Mutating an antibody Fv against RNA polymerase subunit omega

The target is DNA-directed RNA polymerase subunit omega from Bacillota: MMYPSIDSLTTKYDSKYIIAVAAAKRARQLVEGAKELVEVNTKKPVSIALFELDAGKILIERVKPGAKQ

The starting Fv, numbered sequentially along each chain: VH: EVQLVQSGAEVKKPGASVKVSCKASGYSVTNSMIHWVRQAPGQGLEWIGGILPLLGKRKYRQKFQGRVTMTADTSTSTVYMELSSLRSEDTAVYYCARLVRENVFNPGEGYTMVWGQGTLVTVSS VL: DVQVTQSPSSLSASVGDRVTITCRSSQSLRLSSGYNLLSWYLHKPGKAPQLLIYEASNRASGVPDRFSGSGSGTDFTLTISSLQPEDFATYYCMQDYTSHWTFGQGTKVEIK

A model of the two together, with the target as the first chain:
């Protein structure tokens, strides 16, 4: 195989999308009163969310439906 | 339900390297930080470092900087910790762990901690 | 580096005793949002560590109510109100306020 596996390339693309969706959703939670999980010098909710992600404090985990595929 | 399953015990000579694997099931390792902790005989728990594959971030305790390398294979949902230039003091049980304080897509589920079963690494002549 | 110091290093106790273990941090572990980023773990030989208390005072799922945590800032306490046979183990506090984890030295609770 002359190129990286398709799974590797797909994962990198999915990661950028996942980061954007997670940061936006977390930022809305912070605006609505969720408590910050990091101590940082910014008030911008999207920035705080990105710091939380960078620190490994939040997870982007989708729960799979029971026995469905 | 996330499970972390580690590779089996290893016996190494001083100066060699060891690479321990930690495979996540029921969840991709890409989306969470995986930490590594060890316990030498008669000693307490010691944090080694962590990897966050989503951002390509690695964090190592200063004591291990230069001897430890953490990598991930997202296609197999596996992270690796490699420790080089082994000494007898590196004999320990090595654990991988995942700590999550908040799940963005399932708020209120919140704080979770999952540990691997541990991998004994013995360094002896 | 954040230092976390437990006291005592070991103790002997009987079933039914009240046990108190303390943890002191070299810096405050309290976020402005109100969280204290200090947790407590139980560790037995041959098993992975088990989370008992997170965020100083919250009991983890499945942990008996005889375990409780308290404290804020730099001083934290784990209390076992009535020691049971399965509670003889080594206990650790851990901070994740910084990007690095720091464990206390451990407190071994032994049967008298």

All structures and outcomes here are computed predictions, with no measurements behind them.

The first mutant, VH L54T with P107Y, is predicted to be a weaker binder than the starting Fv, which remains the working design. VH Leu54 lies against target Ser15, Ile19, Leu53 and Ile60, whereas threonine offers only a backbone hydrogen bond to Ser15. VH Tyr107 reaches target Gln29 and Ala34, but that apparently cannot repay the lost hydrophobic contact.

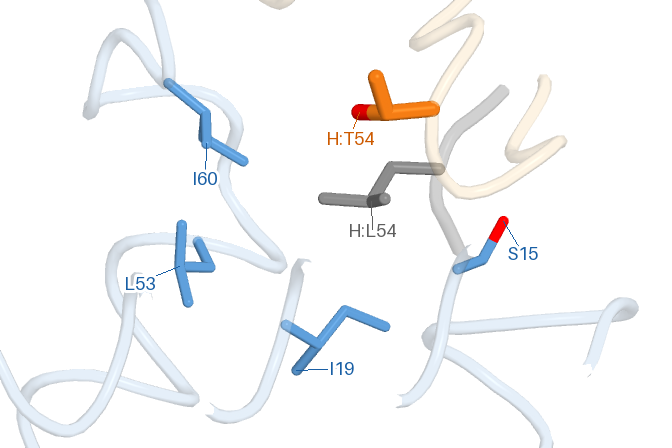
VH L54T beside target Ser15, Ile19, Leu53 and Ile60, with the old side chain gray, the new one orange and target residues blue. In every panel, a dashed line is a polar contact in that particular model; a bond that most other predictions lack is treated as absent in the text.

Combining VH E102Y, N103K and F105E with VL L31K greatly weakens predicted binding. The mutant cannot be placed reliably, so its contacts are unknown. Charges probably fit poorly where VH Phe105 covered target Val21 and Ile60, and VL Leu31 covered target Leu37 and Val38.

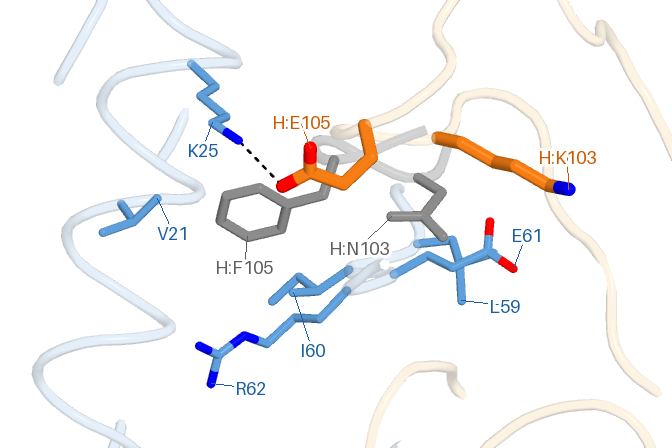
VH F105E and N103K near target Val21, Lys25, Leu59 and Ile60.

Compared with the working design, the mutant carrying VH V100M and VL L37Y shows essentially no change in computed affinity. Methionine meets target Leu59 as valine did. VL Tyr37 adds a hydrogen bond to the backbone of target Leu37, while VL Leu31 loses target Glu39. Neither mutation is kept.

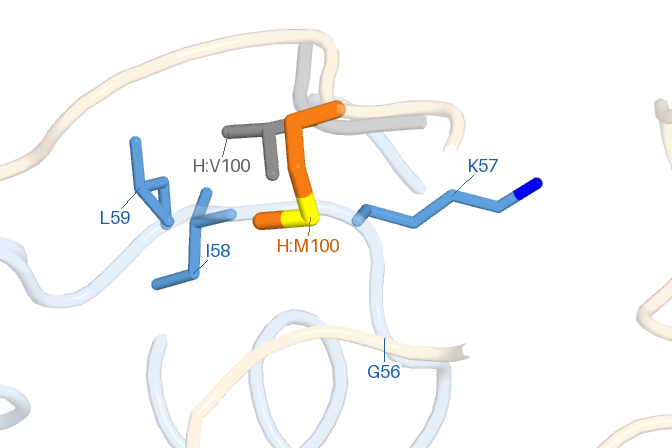
VH V100M beside target Gly56 through Leu59.

VH Y27F, L55I and R98K with VL S32Y leave the modelled hold on the target about as it was, and are set aside. VH Ile55 keeps target Ile19 but gives up Leu53 and Asp54, and VH Lys98 hardly reaches target Leu59. A new salt bridge from VH Lys59 to target Asp54 may help offset these losses.

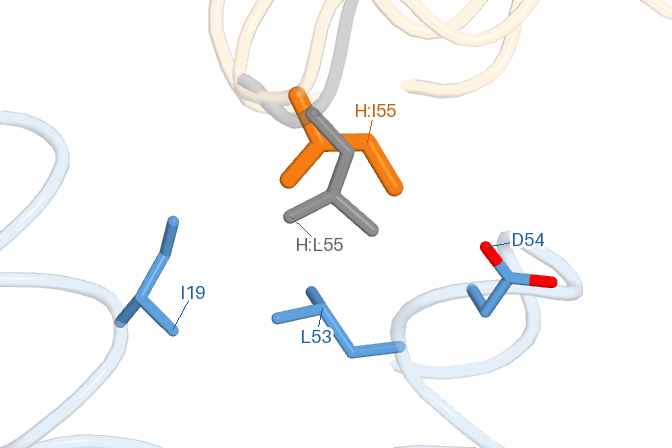
VH L55I with target Ile19, Leu53 and Asp54.

Applied together, VH E102Y and VL L31W are predicted to be detrimental to binding. Originally, VH Glu102 pairs its backbone with target Leu59, and VL Leu31 rests along target Leu37 to Glu39. The large rings might crowd these sites, but there is no dependable structure to check.

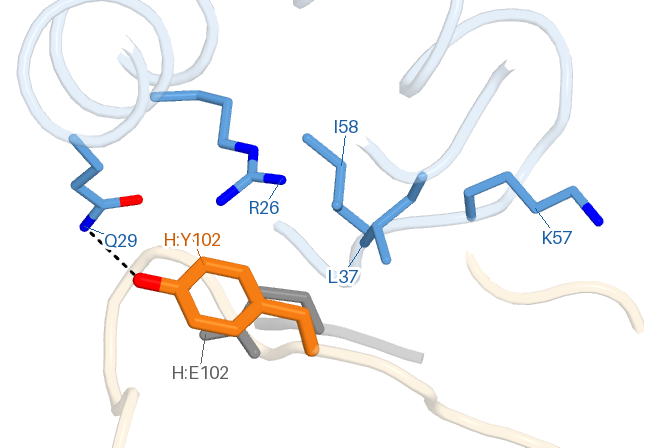
VH E102Y near target Arg26, Gln29, Leu37, Lys57 and Ile58.

VH S32R, L54V, L55E and N103D leave the Fv a weaker binder in the prediction, again with no trustworthy placement. VH Leu54 and Leu55 had covered target Ile19 and Leu53, so shortening one and charging the other plausibly spoils a hydrophobic fit.

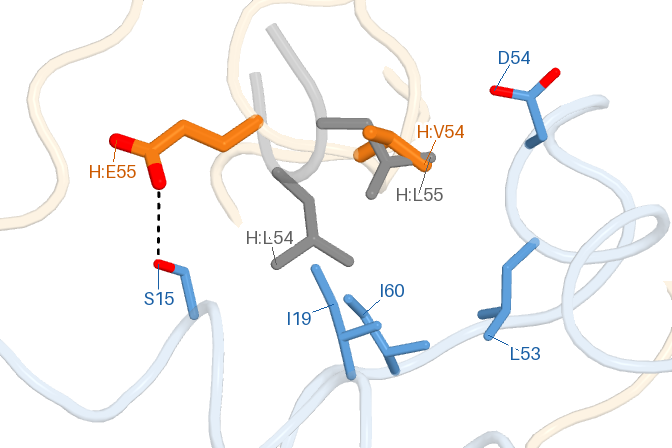
VH L54V and L55E near target Ser15, Ile19, Leu53 and Asp54.

VL L31I with Y97K has no appreciable effect on computed binding, and the working design stands. Isoleucine reproduces the contacts of leucine with target Leu37, Val38 and Glu39, as suits a similar aliphatic side chain. VL residue 97 only grazes the target in either form.

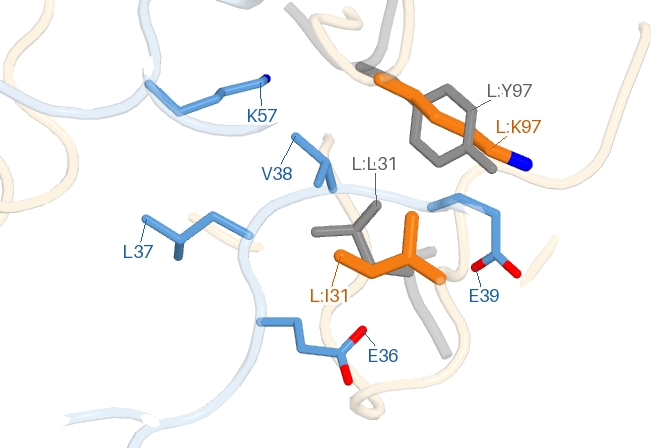
VL L31I and Y97K with target Glu36 through Glu39 and Lys57.

Against the working design, the mutant with VH Y27R, N31T, N103I and V104I shows a loss of predicted affinity. VH Thr31 drops the hydrogen bond to the backbone of target Ile60, and VH Ile104 drops the one to target Gln29. Yet VH Arg27 gains a salt bridge to target Asp7 and both isoleucines extend their packing, so the contacts do not clearly explain the result.

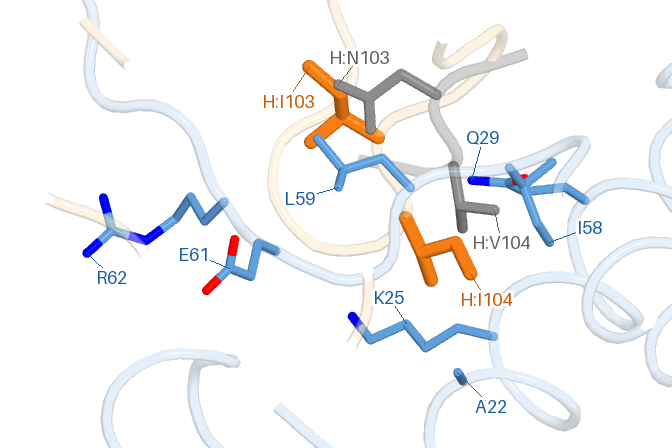
VH V104I and N103I among target Ala22, Lys25, Gln29, Ile58 and Leu59.

VH K57L with VL D96L leaves the modelled hold on the target looser. VH Lys57 formed a salt bridge with target Asp54, and VL Asp96 formed one with target Lys57. Both leucines stay in contact but cannot pair charges, which is the likely cost.

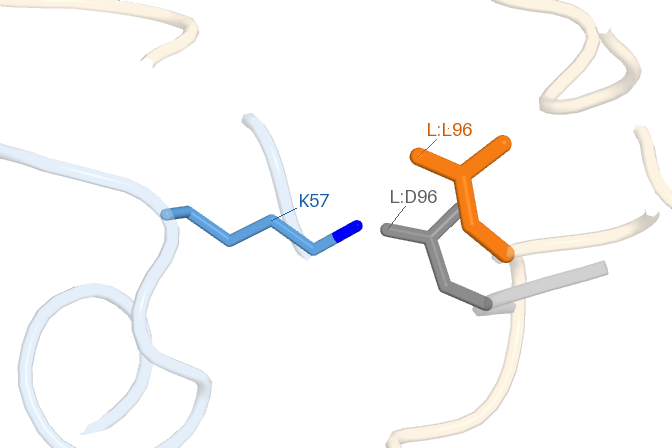
VL D96L beside target Lys57.

VH R101Y with E102I is predicted to be beneficial for binding, and this mutant becomes the working design. Both CDR-H3 positions keep their backbone hydrogen bonds to target Lys57 and Leu59. Tyrosine removes a positive charge beside target Lys57 and reaches target Leu37, while isoleucine adds contact with target Ile58. Less repulsion and more hydrophobic burial probably outweigh the loss of the VL Asp96 salt bridge, though neither mutation can be credited alone.

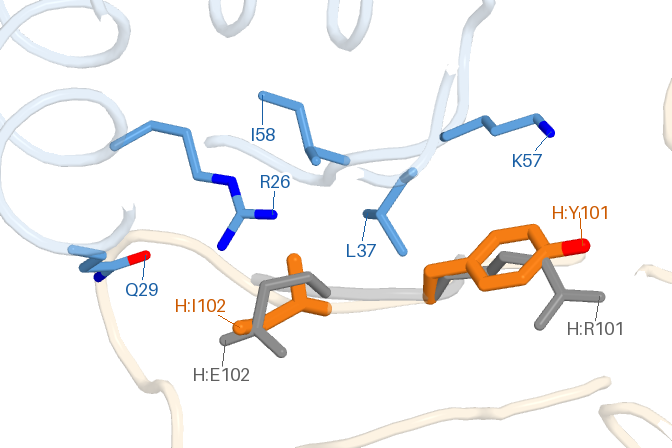
VH E102I and R101Y near target Arg26, Leu37, Lys57 and Ile58.

VH V104I with VL L31D is expected to leave the Fv a much weaker binder. VL Asp31 abandons target Leu37 and Val38 and sits near target Glu39, where like charges may repel. VH Ile104 keeps its backbone bonds but loses target Lys25, and neighbouring VH Phe105 loses target Val21 and Ala22.

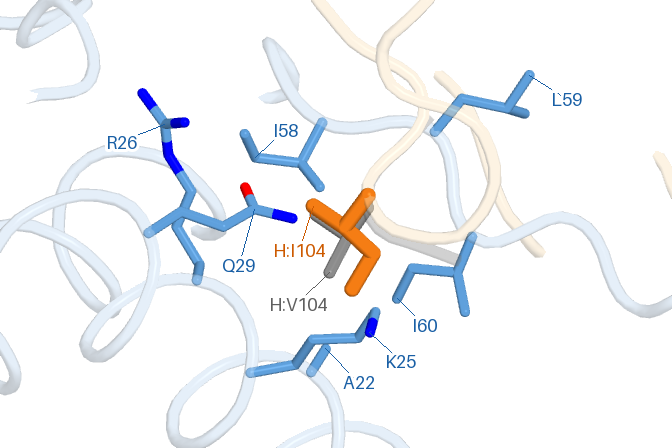
VH V104I among target Ala22, Lys25, Arg26, Gln29 and Ile58.

VH N31G with V100A improves predicted binding, and both are carried forward. VH Gly31 trades the hydrogen bond from asparagine to target Glu61 for a backbone pairing with target Ile60. VH Ala100 still meets target Leu59, now joined by VH Arg98, and VL Asp96 regains its salt bridge to target Lys57. Smaller side chains may let the loops settle more closely.

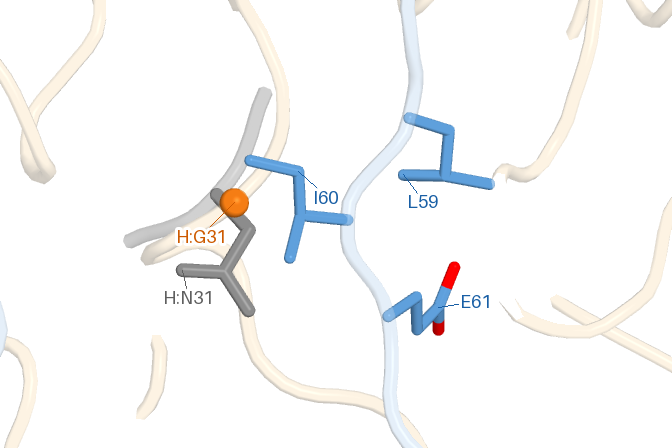
VH N31G beside target Leu59, Ile60 and Glu61.

Relative to this working design, the mutant carrying VH Y27N and M33I with VL D96Y and Y97E shows a large loss of computed affinity. The VH positions keep their contacts, and Asn27 adds a hydrogen bond to target Glu61. Suspicion therefore falls on VL Tyr96, which forfeits both the salt bridge and the backbone bond to target Lys57, although VL Glu97 supplies a backbone bond of its own.

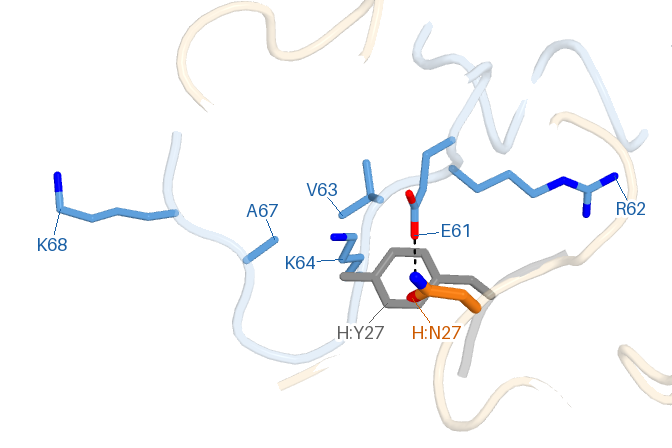
VH Y27N near target Glu61, Arg62 and Val63.

VH L54H with VL L31F loosens the predicted hold on the target. VL Phe31 preserves the contacts of leucine, but VH His54 keeps only target Ile19, losing Ser15 and Ile18. The bond from VH Gly31 to target Ile60 also disappears. A polar ring may suit this helical surface less well than an aliphatic chain.

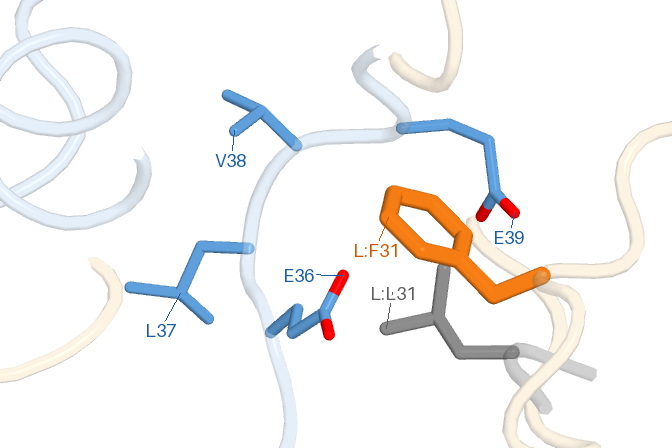
VL L31F along target Glu36, Leu37, Val38 and Glu39.

Together, VH M33Y, Y101R, N103S and F105Y are predicted to be strongly detrimental. VH Arg101 returns a positive charge to the side of target Lys57 and lacks the backbone pairing that tyrosine made there. This is a plausible cause, since VH Ser103 retains target Leu59 and both new tyrosines find fresh contacts, but the effects cannot be separated.

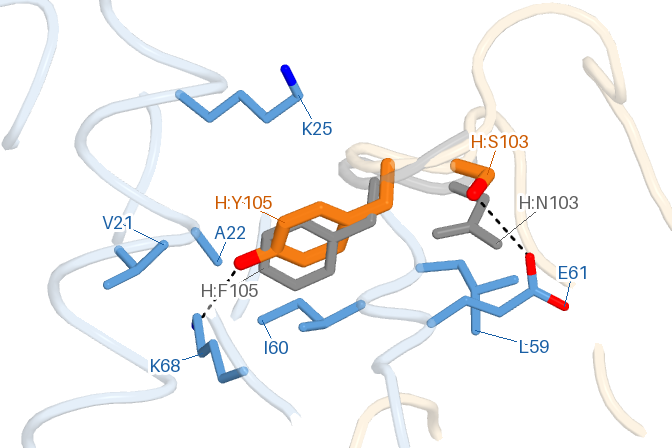
VH F105Y and N103S near target Val21, Lys25, Leu59 and Ile60, with the old binder laid onto the new pose.

VH L54I, K57S and F105Y with VL Y35I leave the Fv a stronger binder in the model, and all enter the working design. VH Ile54 keeps target Ser15, Ile18 and Ile19. VH Tyr105 retains target Lys25 and Ile60 while exchanging Ile6 and Val21 for Glu61 and Arg62. VH Ser57 gives up the salt bridge to target Asp54, but VH Lys59 takes it over, which may make the change affordable. VL Ile35 keeps target Lys35 and loses Leu37. No single contact accounts for the gain.

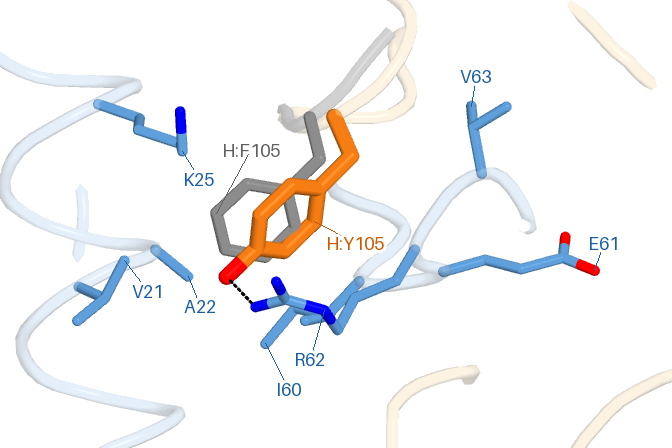
VH F105Y among target Val21, Lys25, Ile60, Glu61 and Arg62.

VH A100D with Y101R weakens computed binding. Aspartate still touches target Leu59, but places a charge against a hydrophobic side chain. Arginine again loses the backbone pairing with target Lys57 and probably repels its charge. Either could be responsible.

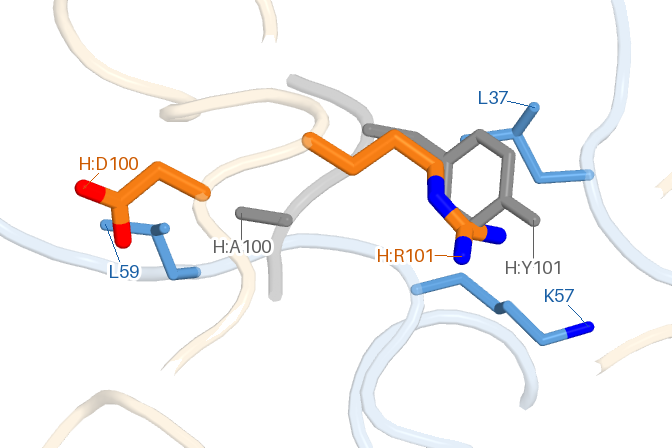
VH Y101R and A100D with target Leu37, Lys57 and Leu59.

Compared with the working design, the mutant with VH G31N, A100V and I102E plus VL L37D shows a loss of predicted affinity. VH Asn31 lacks the backbone bond to target Ile60, VH Glu102 no longer covers target Ile58, and VH Tyr101 loses target Leu37. A new salt bridge from VL Asp37 to target Lys57 appears insufficient to compensate.

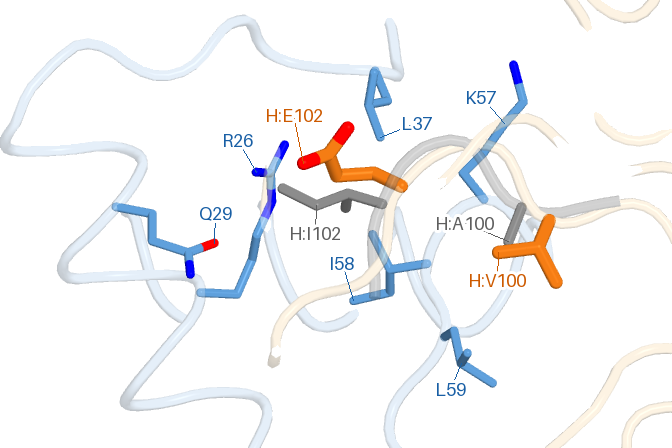
VH I102E and A100V near target Arg26, Lys57, Ile58 and Leu59.

The best design carries VH N31G, L54I, K57S, V100A, R101Y, E102I and F105Y with VL Y35I. Its interface is modelled with confidence, and it is predicted to bind far better than the starting Fv.

Its sequence: VH: EVQLVQSGAEVKKPGASVKVSCKASGYSVTGSMIHWVRQAPGQGLEWIGGILPILGSRKYRQKFQGRVTMTADTSTSTVYMELSSLRSEDTAVYYCARLAYINVYNPGEGYTMVWGQGTLVTVSS VL: DVQVTQSPSSLSASVGDRVTITCRSSQSLRLSSGINLLSWYLHKPGKAPQLLIYEASNRASGVPDRFSGSGSGTDFTLTISSLQPEDFATYYCMQDYTSHWTFGQGTKVEIK

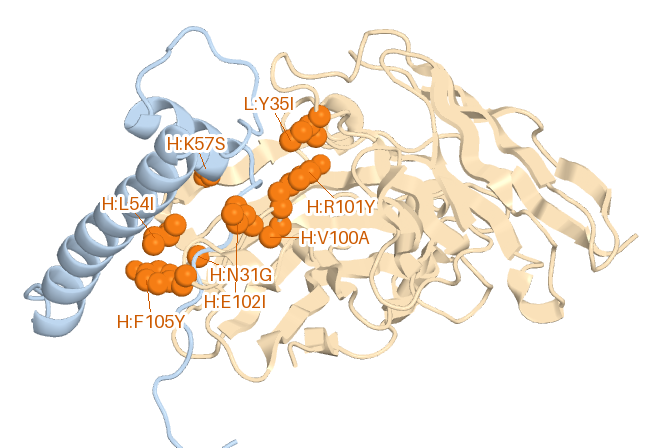
The final complex, with the target pale blue, the binder pale orange and side chains that differ from the start as orange spheres.

The predictions favor a binder that pairs its backbone with target Lys57 to Ile60, through VH 101, 102 and 104 in CDR-H3 and VH 31 in CDR-H1. Because mutations come in groups, each side-chain preference is an inference. Small residues are favored at VH 31 and 100, tyrosine at VH 101 against target Leu37 and Lys57, and isoleucine at VH 102 against target Ile58. Valine at VH 104 and an aromatic ring at VH 105 complete this core.

Around it, the predictions favor leucine or isoleucine at VH 54 and 55 over target Ile19, and at VL 31 over target Leu37 and Val38. They also favor aspartate at VL 96 for target Lys57, and a lysine at VH 57 or 59 for target Asp54. They argue against arginine at VH 101, smaller or polar residues at VH 54, a charge at VL 31, and removing those salt bridges with nothing gained in return.